The target was a DUF1330 domain-containing protein from Sphingomonadales.

Target sequence: MTAYLIVTARIDDPDAFAAYVEAVQPLIAEHGGKLVGRGTPPVVLEGDWPWHTVGVLTFPSMEAAERFWHSPEYVEVKKLREGNSQFQVLLAQANA

Starting binder sequence: SLEEEIEKLLRFGEWASMFTNRAEEAEPEGYPSSEEDREYYKKLAEAFKKRFEKKLEEILEKLQ

Computed backbone of the complex, before any changes:
């Protein structure tokens, strides 16, 4: 059952973010993840949304997404964005 | 491999183009834009454009 990883971010260091994107994309693919809707800017219809970078990824299962997130490889790659960006990340499962 | 390097080049171009389009969107239907948002996306576009240009130079050097 498809899992969704929903990312909102405020990027304080664009060069560090670009390095993170380069490093993380093969790890995402290795766990069956796919980036969906990456070129679409968010439109805020209600509420406060201070982060203007939004990404949506799909994974084949909640377990695959959790293995990616907790993998030693991702823990190392995540350091590229720590201290120079603010991320909020949600993992949710689609209903079948 | 050269294919892997070309794929990296294309991905940097996609990210640069996406953020460039966001920065240049002056009158998006259904939502406001601001100078702060435009500057935010311009900086991101520049970061990916820089990586695109560097990767392109590296690929061209290997083809000599």
């Amino acid at each position: 059952m498809t899992a969704y990883l929903i990312v909102t971010a405020r990027i304080d260091d664009p060069d560090a973010f670009a390095a993170y994107v380069e490093a993380v994309q093969p790890l995402i693919a290795e766990h069956g993840g796919k980036l969906v809707g990456r070129g679409t800017p968010p439109v805020v219809l209600e509420g406060d949304w201070p982060w203007h970078t939004v990404g949506v990824l799909t994974f084949p299962s909640m377990e695959a997404a959790e293995r990616f997130w907790h993998s030693p490889e991702y823990v190392e790659v995540k350091k590229l964005r720590e201290g120079n960006s603010q991320f909020q990340v949600l993992l949710a499962q689609a209903n079948a | 491999s050269l294919e892997e390097e070309i794929e990296k080049l294309l991905r940097f171009g996609e990210w640069a183009s996406m953020f460039t389009n966001r920065a240049e969107e002056a009158e998006p239907e259904g939502y406001p834009s601001s100078e702060e948002d435009r500057e935010y996306y311009k900086k991101l576009a520049e970061a990916f454009k820089k990586r695109f240009e560097k990767k392109l130079e590296e690929i061209l050097e290997k083809l000599q």

All structures and effects on binding described here were predicted by computation, and none was measured in the laboratory.

## Variant 1: Y40S/A47G

The double mutation Y40S/A47G ranked far worse than the starting design, which remained the template. In the binder's second helix, Tyr40 had packed against the target's Ile11 and hydrogen-bonded to both its backbone and Thr53, while Ala47 had rested on the target's Pro14 and Asp15. The variant could not be placed reliably on the target. Serine lacks tyrosine's reach and glycine tends to loosen helices, so either mutation could have contributed.

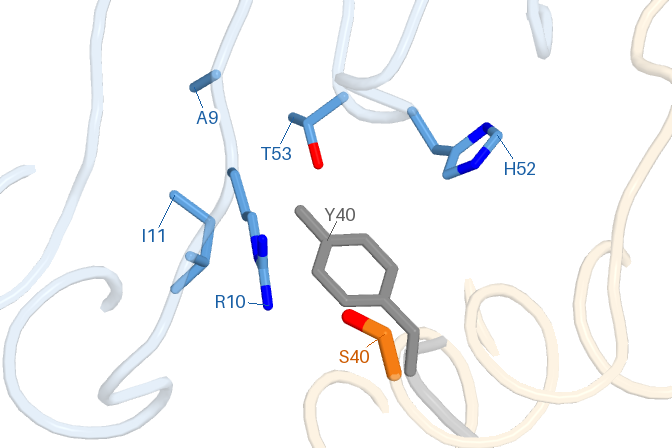
Y40S, with the variant laid onto the earlier pose, showing the old side chain in gray, the new one in orange and target residues including Ile11, His52 and Thr53 in blue. Dashes in these pictures mark polar contacts in a single prediction; only those that persist from model to model count as bonds in the text.

## Variant 2: L44F

L44F was computed to be unfavorable and was not kept. Leu44, one turn beyond Tyr40 in the binder, had lain against a hydrophobic patch formed by the target's Ile11, Pro14 and Phe17. No dependable binding geometry emerged with phenylalanine. Since both residues are nonpolar, the larger, flatter ring may have suited the patch less well.

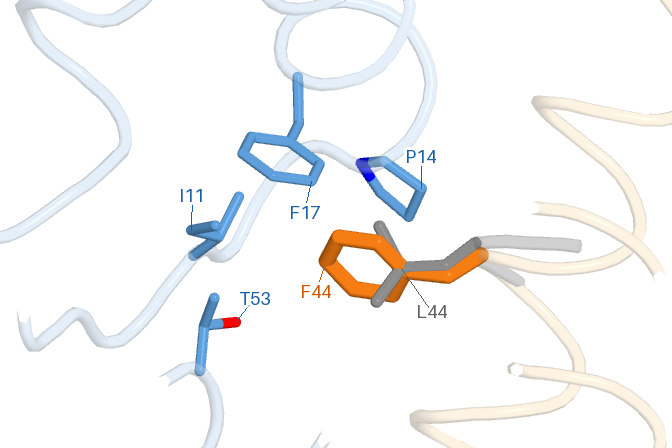
L44F beside the target's Ile11, Pro14, Phe17 and Thr53.

## Variant 3: Y40H

Y40H was predicted to be severely damaging, and the template stood. The position of the binder became uncertain. Histidine is aromatic and can form hydrogen bonds, but it is shorter than tyrosine and probably could not reproduce the combined packing and polar contacts with the target's Ile11 and Thr53.

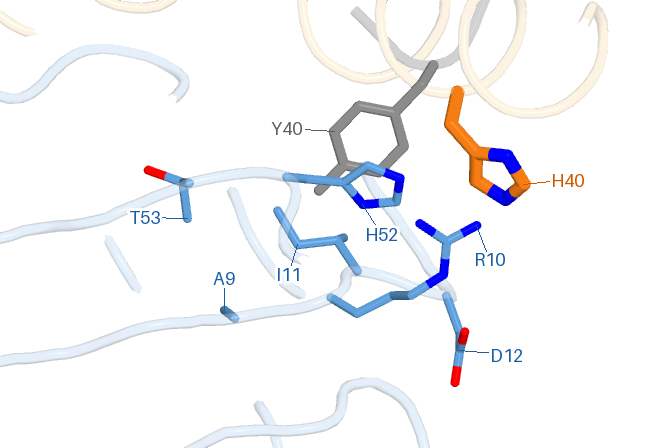
Y40H among target residues including Ile11, His52 and Thr53.

## Variant 4: E29R

With E29R the ranking was essentially unchanged, so the mutation was not adopted. Glu29, in the loop between the binder's helices, had made no lasting contact with the target, whereas arginine lay against the target's Val43. Neither this contact nor the charge reversal appeared to matter much.

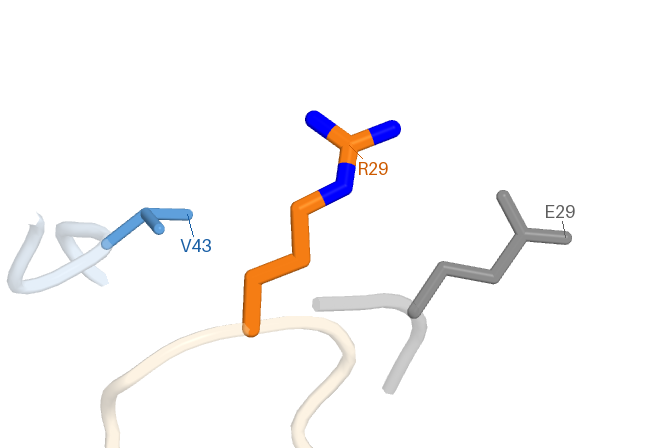
E29R near the target's Val43, with the old binder laid onto the new pose.

## Variant 5: F19K/L44R

F19K/L44R was predicted to destabilize the complex greatly and was discarded. Phe19, in the binder's first helix, had only grazed the target's Phe17, while Leu44 had covered the patch of Ile11, Pro14 and Phe17. The variant had no reliable placement. Bringing positive charges toward a nonpolar surface was plausibly costly, although the effects of the two mutations could not be separated.

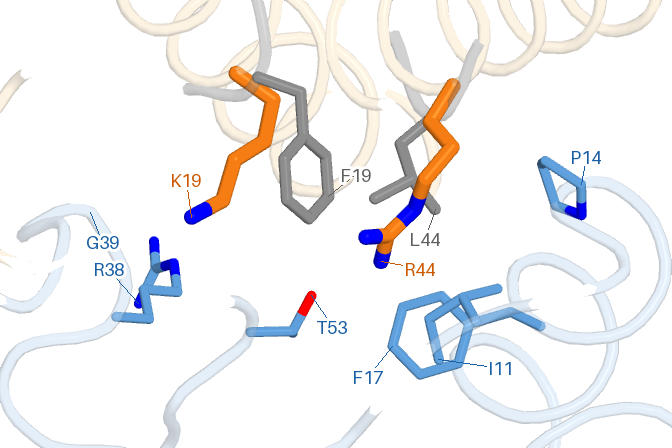
L44R and F19K near the target's Ile11, Pro14, Phe17 and Thr53, with the variant laid onto the earlier pose.

## Variant 6: F12L

F12L ranked better and became the new template. In the binder's first helix, leucine packed against the target's Glu22 just as phenylalanine had, and the nearby binder residue Trp15 gained a hydrogen bond to the target's Gln25. The smaller side chain may have let the helix settle more comfortably, but the contacts did not establish the cause.

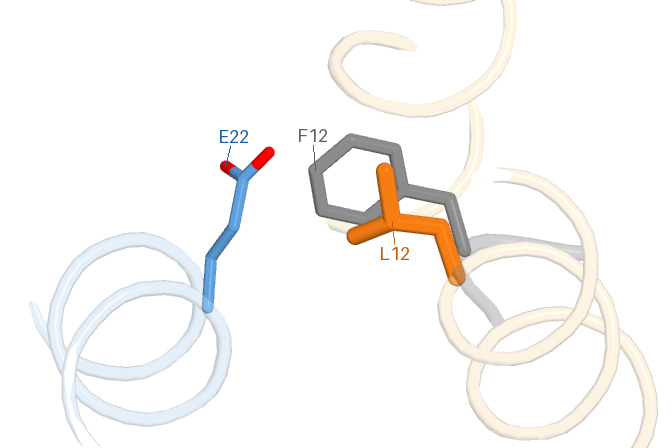
F12L next to the target's Glu22.

## Variant 7: S17E

S17E was predicted to be tolerated, without benefit, and was not carried forward. Neither serine nor glutamate at this position in the binder's first helix engaged the target consistently, which probably explained why the added charge mattered so little. The binder's Arg22 gained a hydrogen bond to the backbone of the target's Gly39, to no evident advantage.

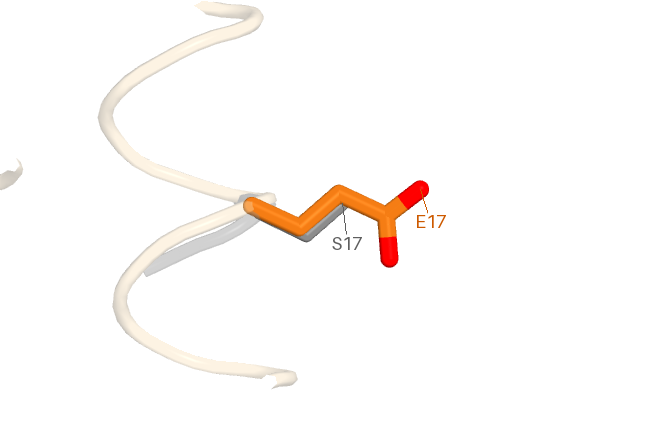
S17E, with no target residue close enough to be drawn.

## Variant 8: L44F

On the template carrying F12L, L44F again ranked worse and was rejected. This time the contacts could be examined, and phenylalanine touched the target's Ile11, Pro14 and Phe17 as leucine had. However, the binder's Tyr40 lost its packing on the target's Ile11, while the binder's Lys43 came to rest on Pro14. The ring may therefore have occupied the patch at the expense of its neighbor.

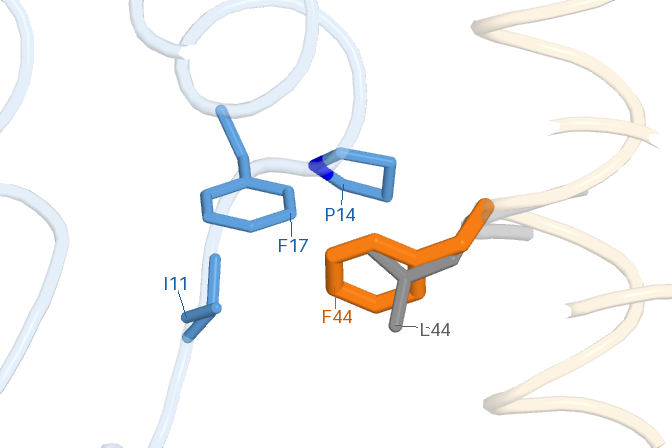
L44F against the target's Ile11, Pro14 and Phe17.

## Variant 9: Y41F/R51L

Y41F/R51L was computed to be highly unfavorable, leaving the template as it was. In the second helix, Tyr41 had packed on the target's Pro41 and hydrogen-bonded to the backbone of His52. The binder's Arg51 had lain across the target's Ala18 and Ala19 and formed a salt bridge with its Glu22. The variant yielded no trustworthy arrangement. Each mutation removed a polar group, the hydroxyl in one case and the charge in the other, and either loss could have been responsible.

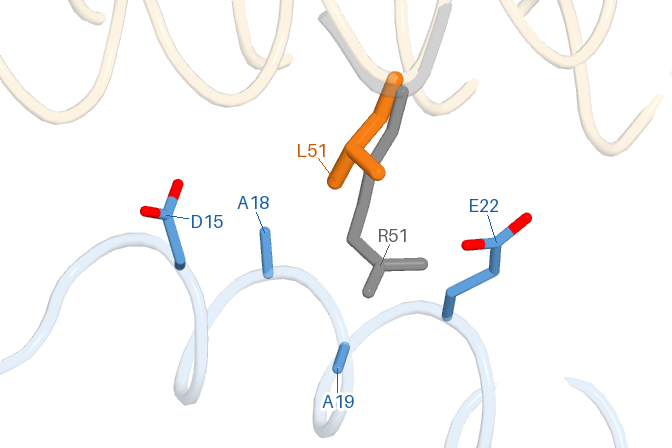
R51L near the target's Asp15, Ala18, Ala19 and Glu22, with the variant laid onto the earlier pose.

## Variant 10: Y40N

Y40N was predicted to destabilize the complex and was set aside. Asparagine kept tyrosine's packing on the target's His52 but lost the packing on Ile11 and the hydrogen bonds to Thr53 and the Ile11 backbone. The binder's Trp15 also lost its bond to the target's Gln25. New contacts from the binder's Phe19 and Lys43 to the target's Pro41 and Pro14, respectively, did not compensate. As with histidine, polarity without tyrosine's length seemed insufficient.

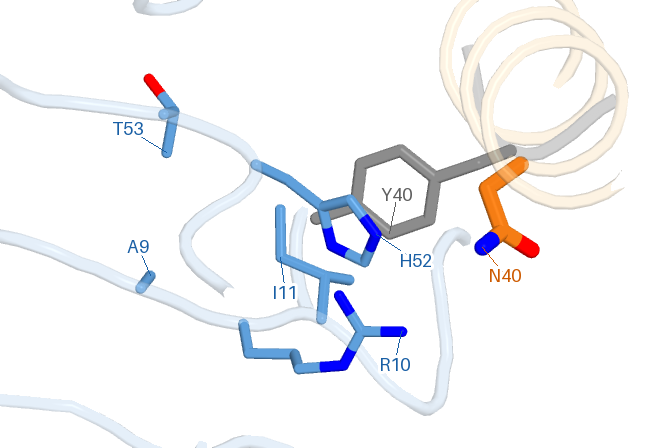
Y40N among target residues including Ile11, His52 and Thr53.

## Variant 11: L44V

L44V ranked far below the template and was dropped. Valine reached only the target's Ile11, giving up the contacts that leucine had made with Pro14 and Phe17. It is shorter and less suited to a helix, and it probably left the patch underfilled. Together with the phenylalanine variants, this suggested a narrow preference for size and shape at binder position 44.

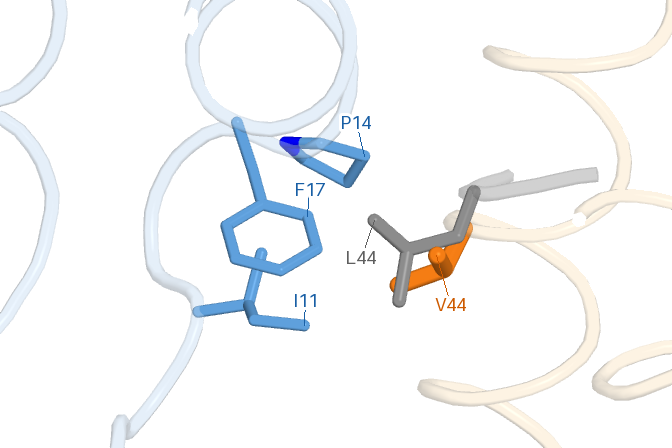
L44V facing the target's Ile11, Pro14 and Phe17.

## Variant 12: K43M

K43M was predicted to be damaging and was not retained. Lys43, in the binder's second helix, had only brushed the target's Pro14, and methionine packed against it. The binder's Glu36 also gained a salt bridge to the target's Arg10, but the binder's Trp15 lost contact with the target's Phe17. That loss of aromatic packing may have outweighed the gains at the periphery.

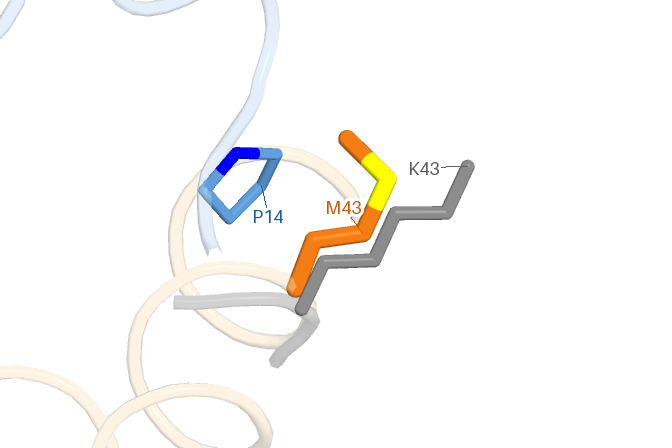
K43M beside the target's Pro14.

## Variant 13: Y41G

The Y41G variant ranked worse, so the binder kept Tyr41. Glycine preserved neither the packing on the target's Pro41 nor the hydrogen bond to the His52 backbone. The binder's Tyr40 also lost its bond to the backbone of the target's Ile11. Tyr41 thus appeared both to grip the target and to steady its neighbor, although the flexibility of glycine may have added to the penalty.

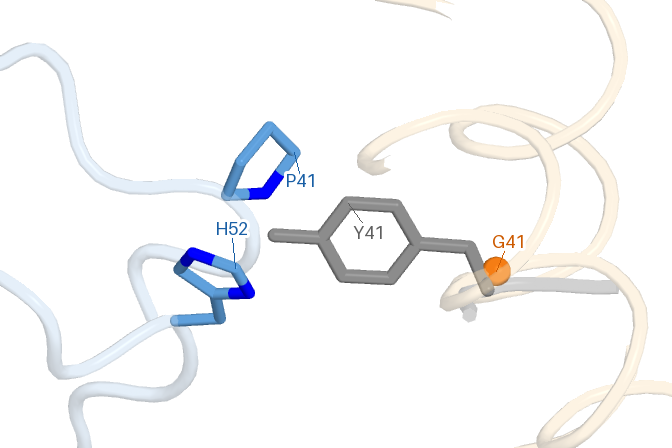
Y41G near the target's Pro41 and His52.

## Variant 14: R11N

R11N was computed to be neutral, and the template was unchanged. Arg11, in the binder's first helix, had made only marginal contact with the target's Gln25. Asparagine packed on that residue and hydrogen-bonded to it and to the target's Arg38, while the binder's Arg22 bonded to the backbone of the target's Gly39. The binder's Trp15, however, lost its bond to Gln25. Because exposed polar groups can also bond to water, this reshuffling may have offered little net gain.

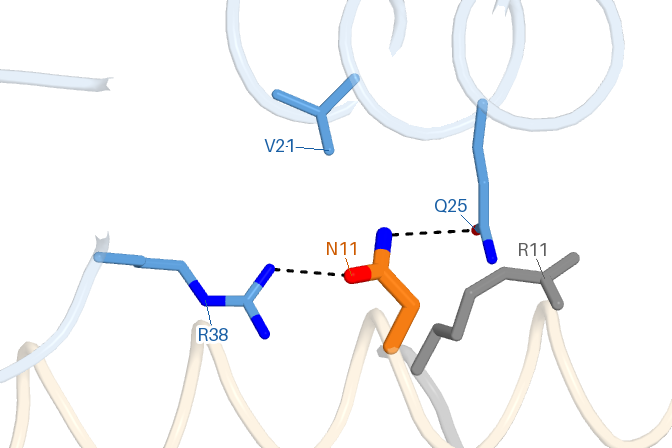
R11N near the target's Val21, Gln25 and Arg38.

## Variant 15: K8V/E29R

K8V/E29R was predicted to be advantageous, and both mutations entered the template. Lys8, in the binder's first helix, had had no regular partner, whereas valine packed against the target's Glu22 and Pro26. Binder position 29 stayed clear of the target before and after, and the binder's Trp15 lost its hydrogen bond to the target's Gln25. The new nonpolar packing was a plausible explanation, given that E29R alone had been neutral on the starting design, but K8V was never tested by itself.

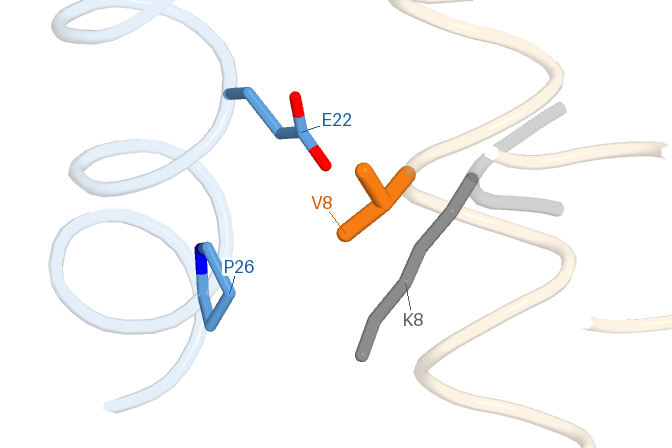
K8V beside the target's Glu22 and Pro26.

## Variant 16: R11W

R11W was predicted to stabilize the complex and was taken into the template. Where arginine had packed only on the target's Gln25, tryptophan lay against Val21, Gln25, Ile28 and Leu35 and hydrogen-bonded to the Val21 backbone. The binder's Phe19 also gained contact with the target's Thr53. The indole ring offers a broad nonpolar face together with a hydrogen-bond donor. Since asparagine had brought new hydrogen bonds without benefit, covering the hydrophobic surface was probably the more important contribution.

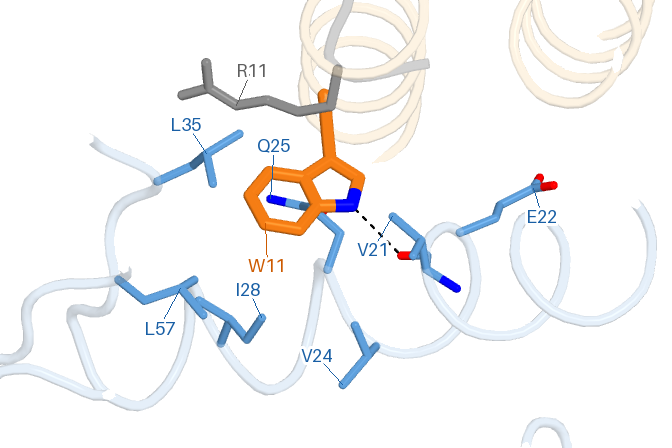
R11W among target residues including Val21, Gln25, Ile28 and Leu35.

## Variant 17: E4R

E4R ranked about level with the template and was not incorporated. Near the start of the binder's first helix, neither glutamate nor arginine made persistent contact with the target, consistent with a position indifferent to charge. The binder's Phe19 lost its packing on the target's Thr53 at no apparent cost.

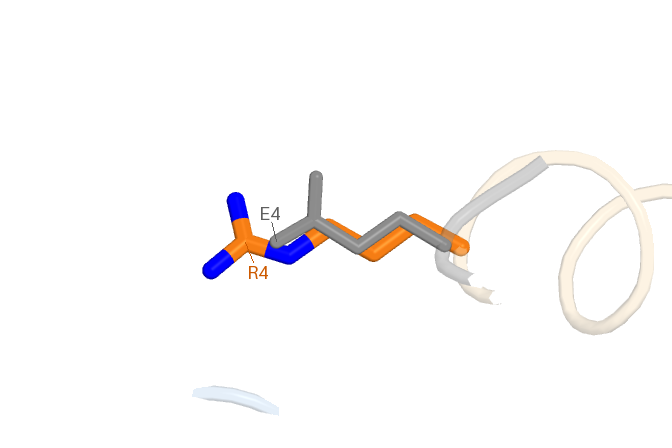
E4R, with no target residue near enough to be shown.

## Variant 18: F19A/Y31W

F19A/Y31W was computed to be unfavorable and was not accepted. Alanine gave up the packing of the binder's Phe19 on the target's Phe17 and Thr53. In the loop, Tyr31 had been free of the target in this template, whereas tryptophan contacted the target's Val44, Trp49, Trp51, His52 and Val54. The binder's Arg22 and Arg29 gained contacts with the target's Pro42 backbone and Val43, respectively, but the binder's Trp15 lost its packing on the target's Leu35. Losses along the first helix may have outweighed the enlarged loop interface, though neither mutation was tested alone.

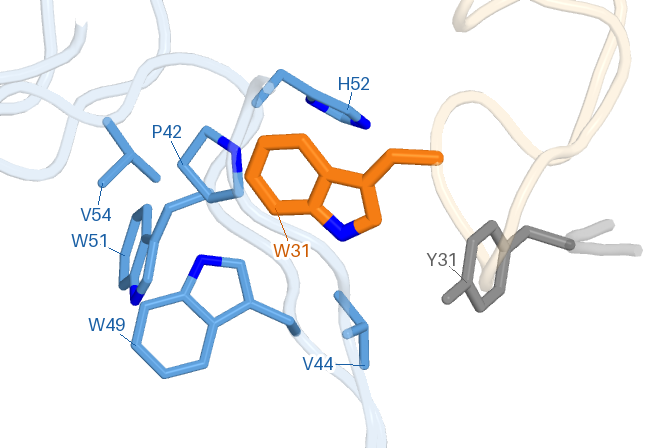
Y31W near the target's Val44, Trp49, Trp51, His52 and Val54, with the old binder laid onto the new pose.

## The resulting design and the target's preferences

The best design overall was variant 16, which carried K8V/R11W/F12L/E29R. It ranked far better than the starting design, and its interface was modelled with confidence.

Final binder sequence: SLEEEIEVLLWLGEWASMFTNRAEEAEPRGYPSSEEDREYYKKLAEAFKKRFEKKLEEILEKLQ

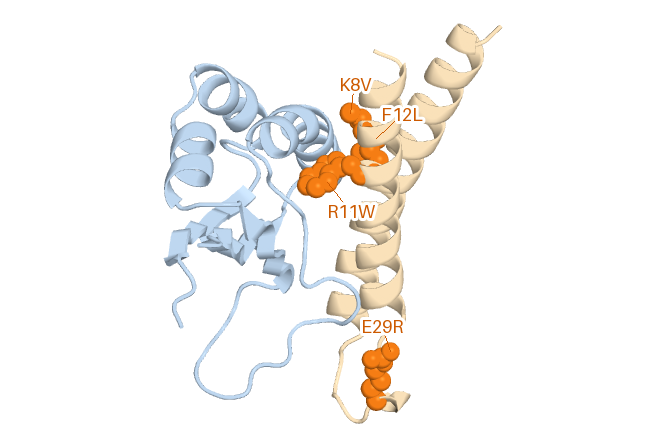
The whole final complex, with the target in pale blue, the binder in pale orange and side chains that differ from the start as orange spheres.

On the binder's first helix, the predictions favored broad nonpolar packing. Trp11 and Trp15 together covered the target's Phe17, Val21, Ile28 and Leu35, with Trp11 also bonding to the Val21 backbone. Leucine was preferred to phenylalanine at binder position 12, beside the target's Glu22, and valine at position 8 was probably helpful.

On the second helix, the predictions favored the original residues: tyrosine at 40 to reach the target's Ile11 and Thr53, tyrosine at 41 to bond to the His52 backbone, and a medium-sized leucine at 44 against Ile11 and Pro14. The binder's Phe48 packed on the target's Phe17, Ala18 and Val21, while its Lys50 paired with the target's Asp15 and its Arg51 and Lys55 with Glu22, although these residues were never varied individually.

Charge changes at binder positions 4, 17 and 29 made little difference on their own. The predictions argued against shortening Tyr40 or Tyr41, enlarging or shrinking Leu44, and gaining peripheral contacts at the expense of the packing of the binder's Trp15 and Tyr40.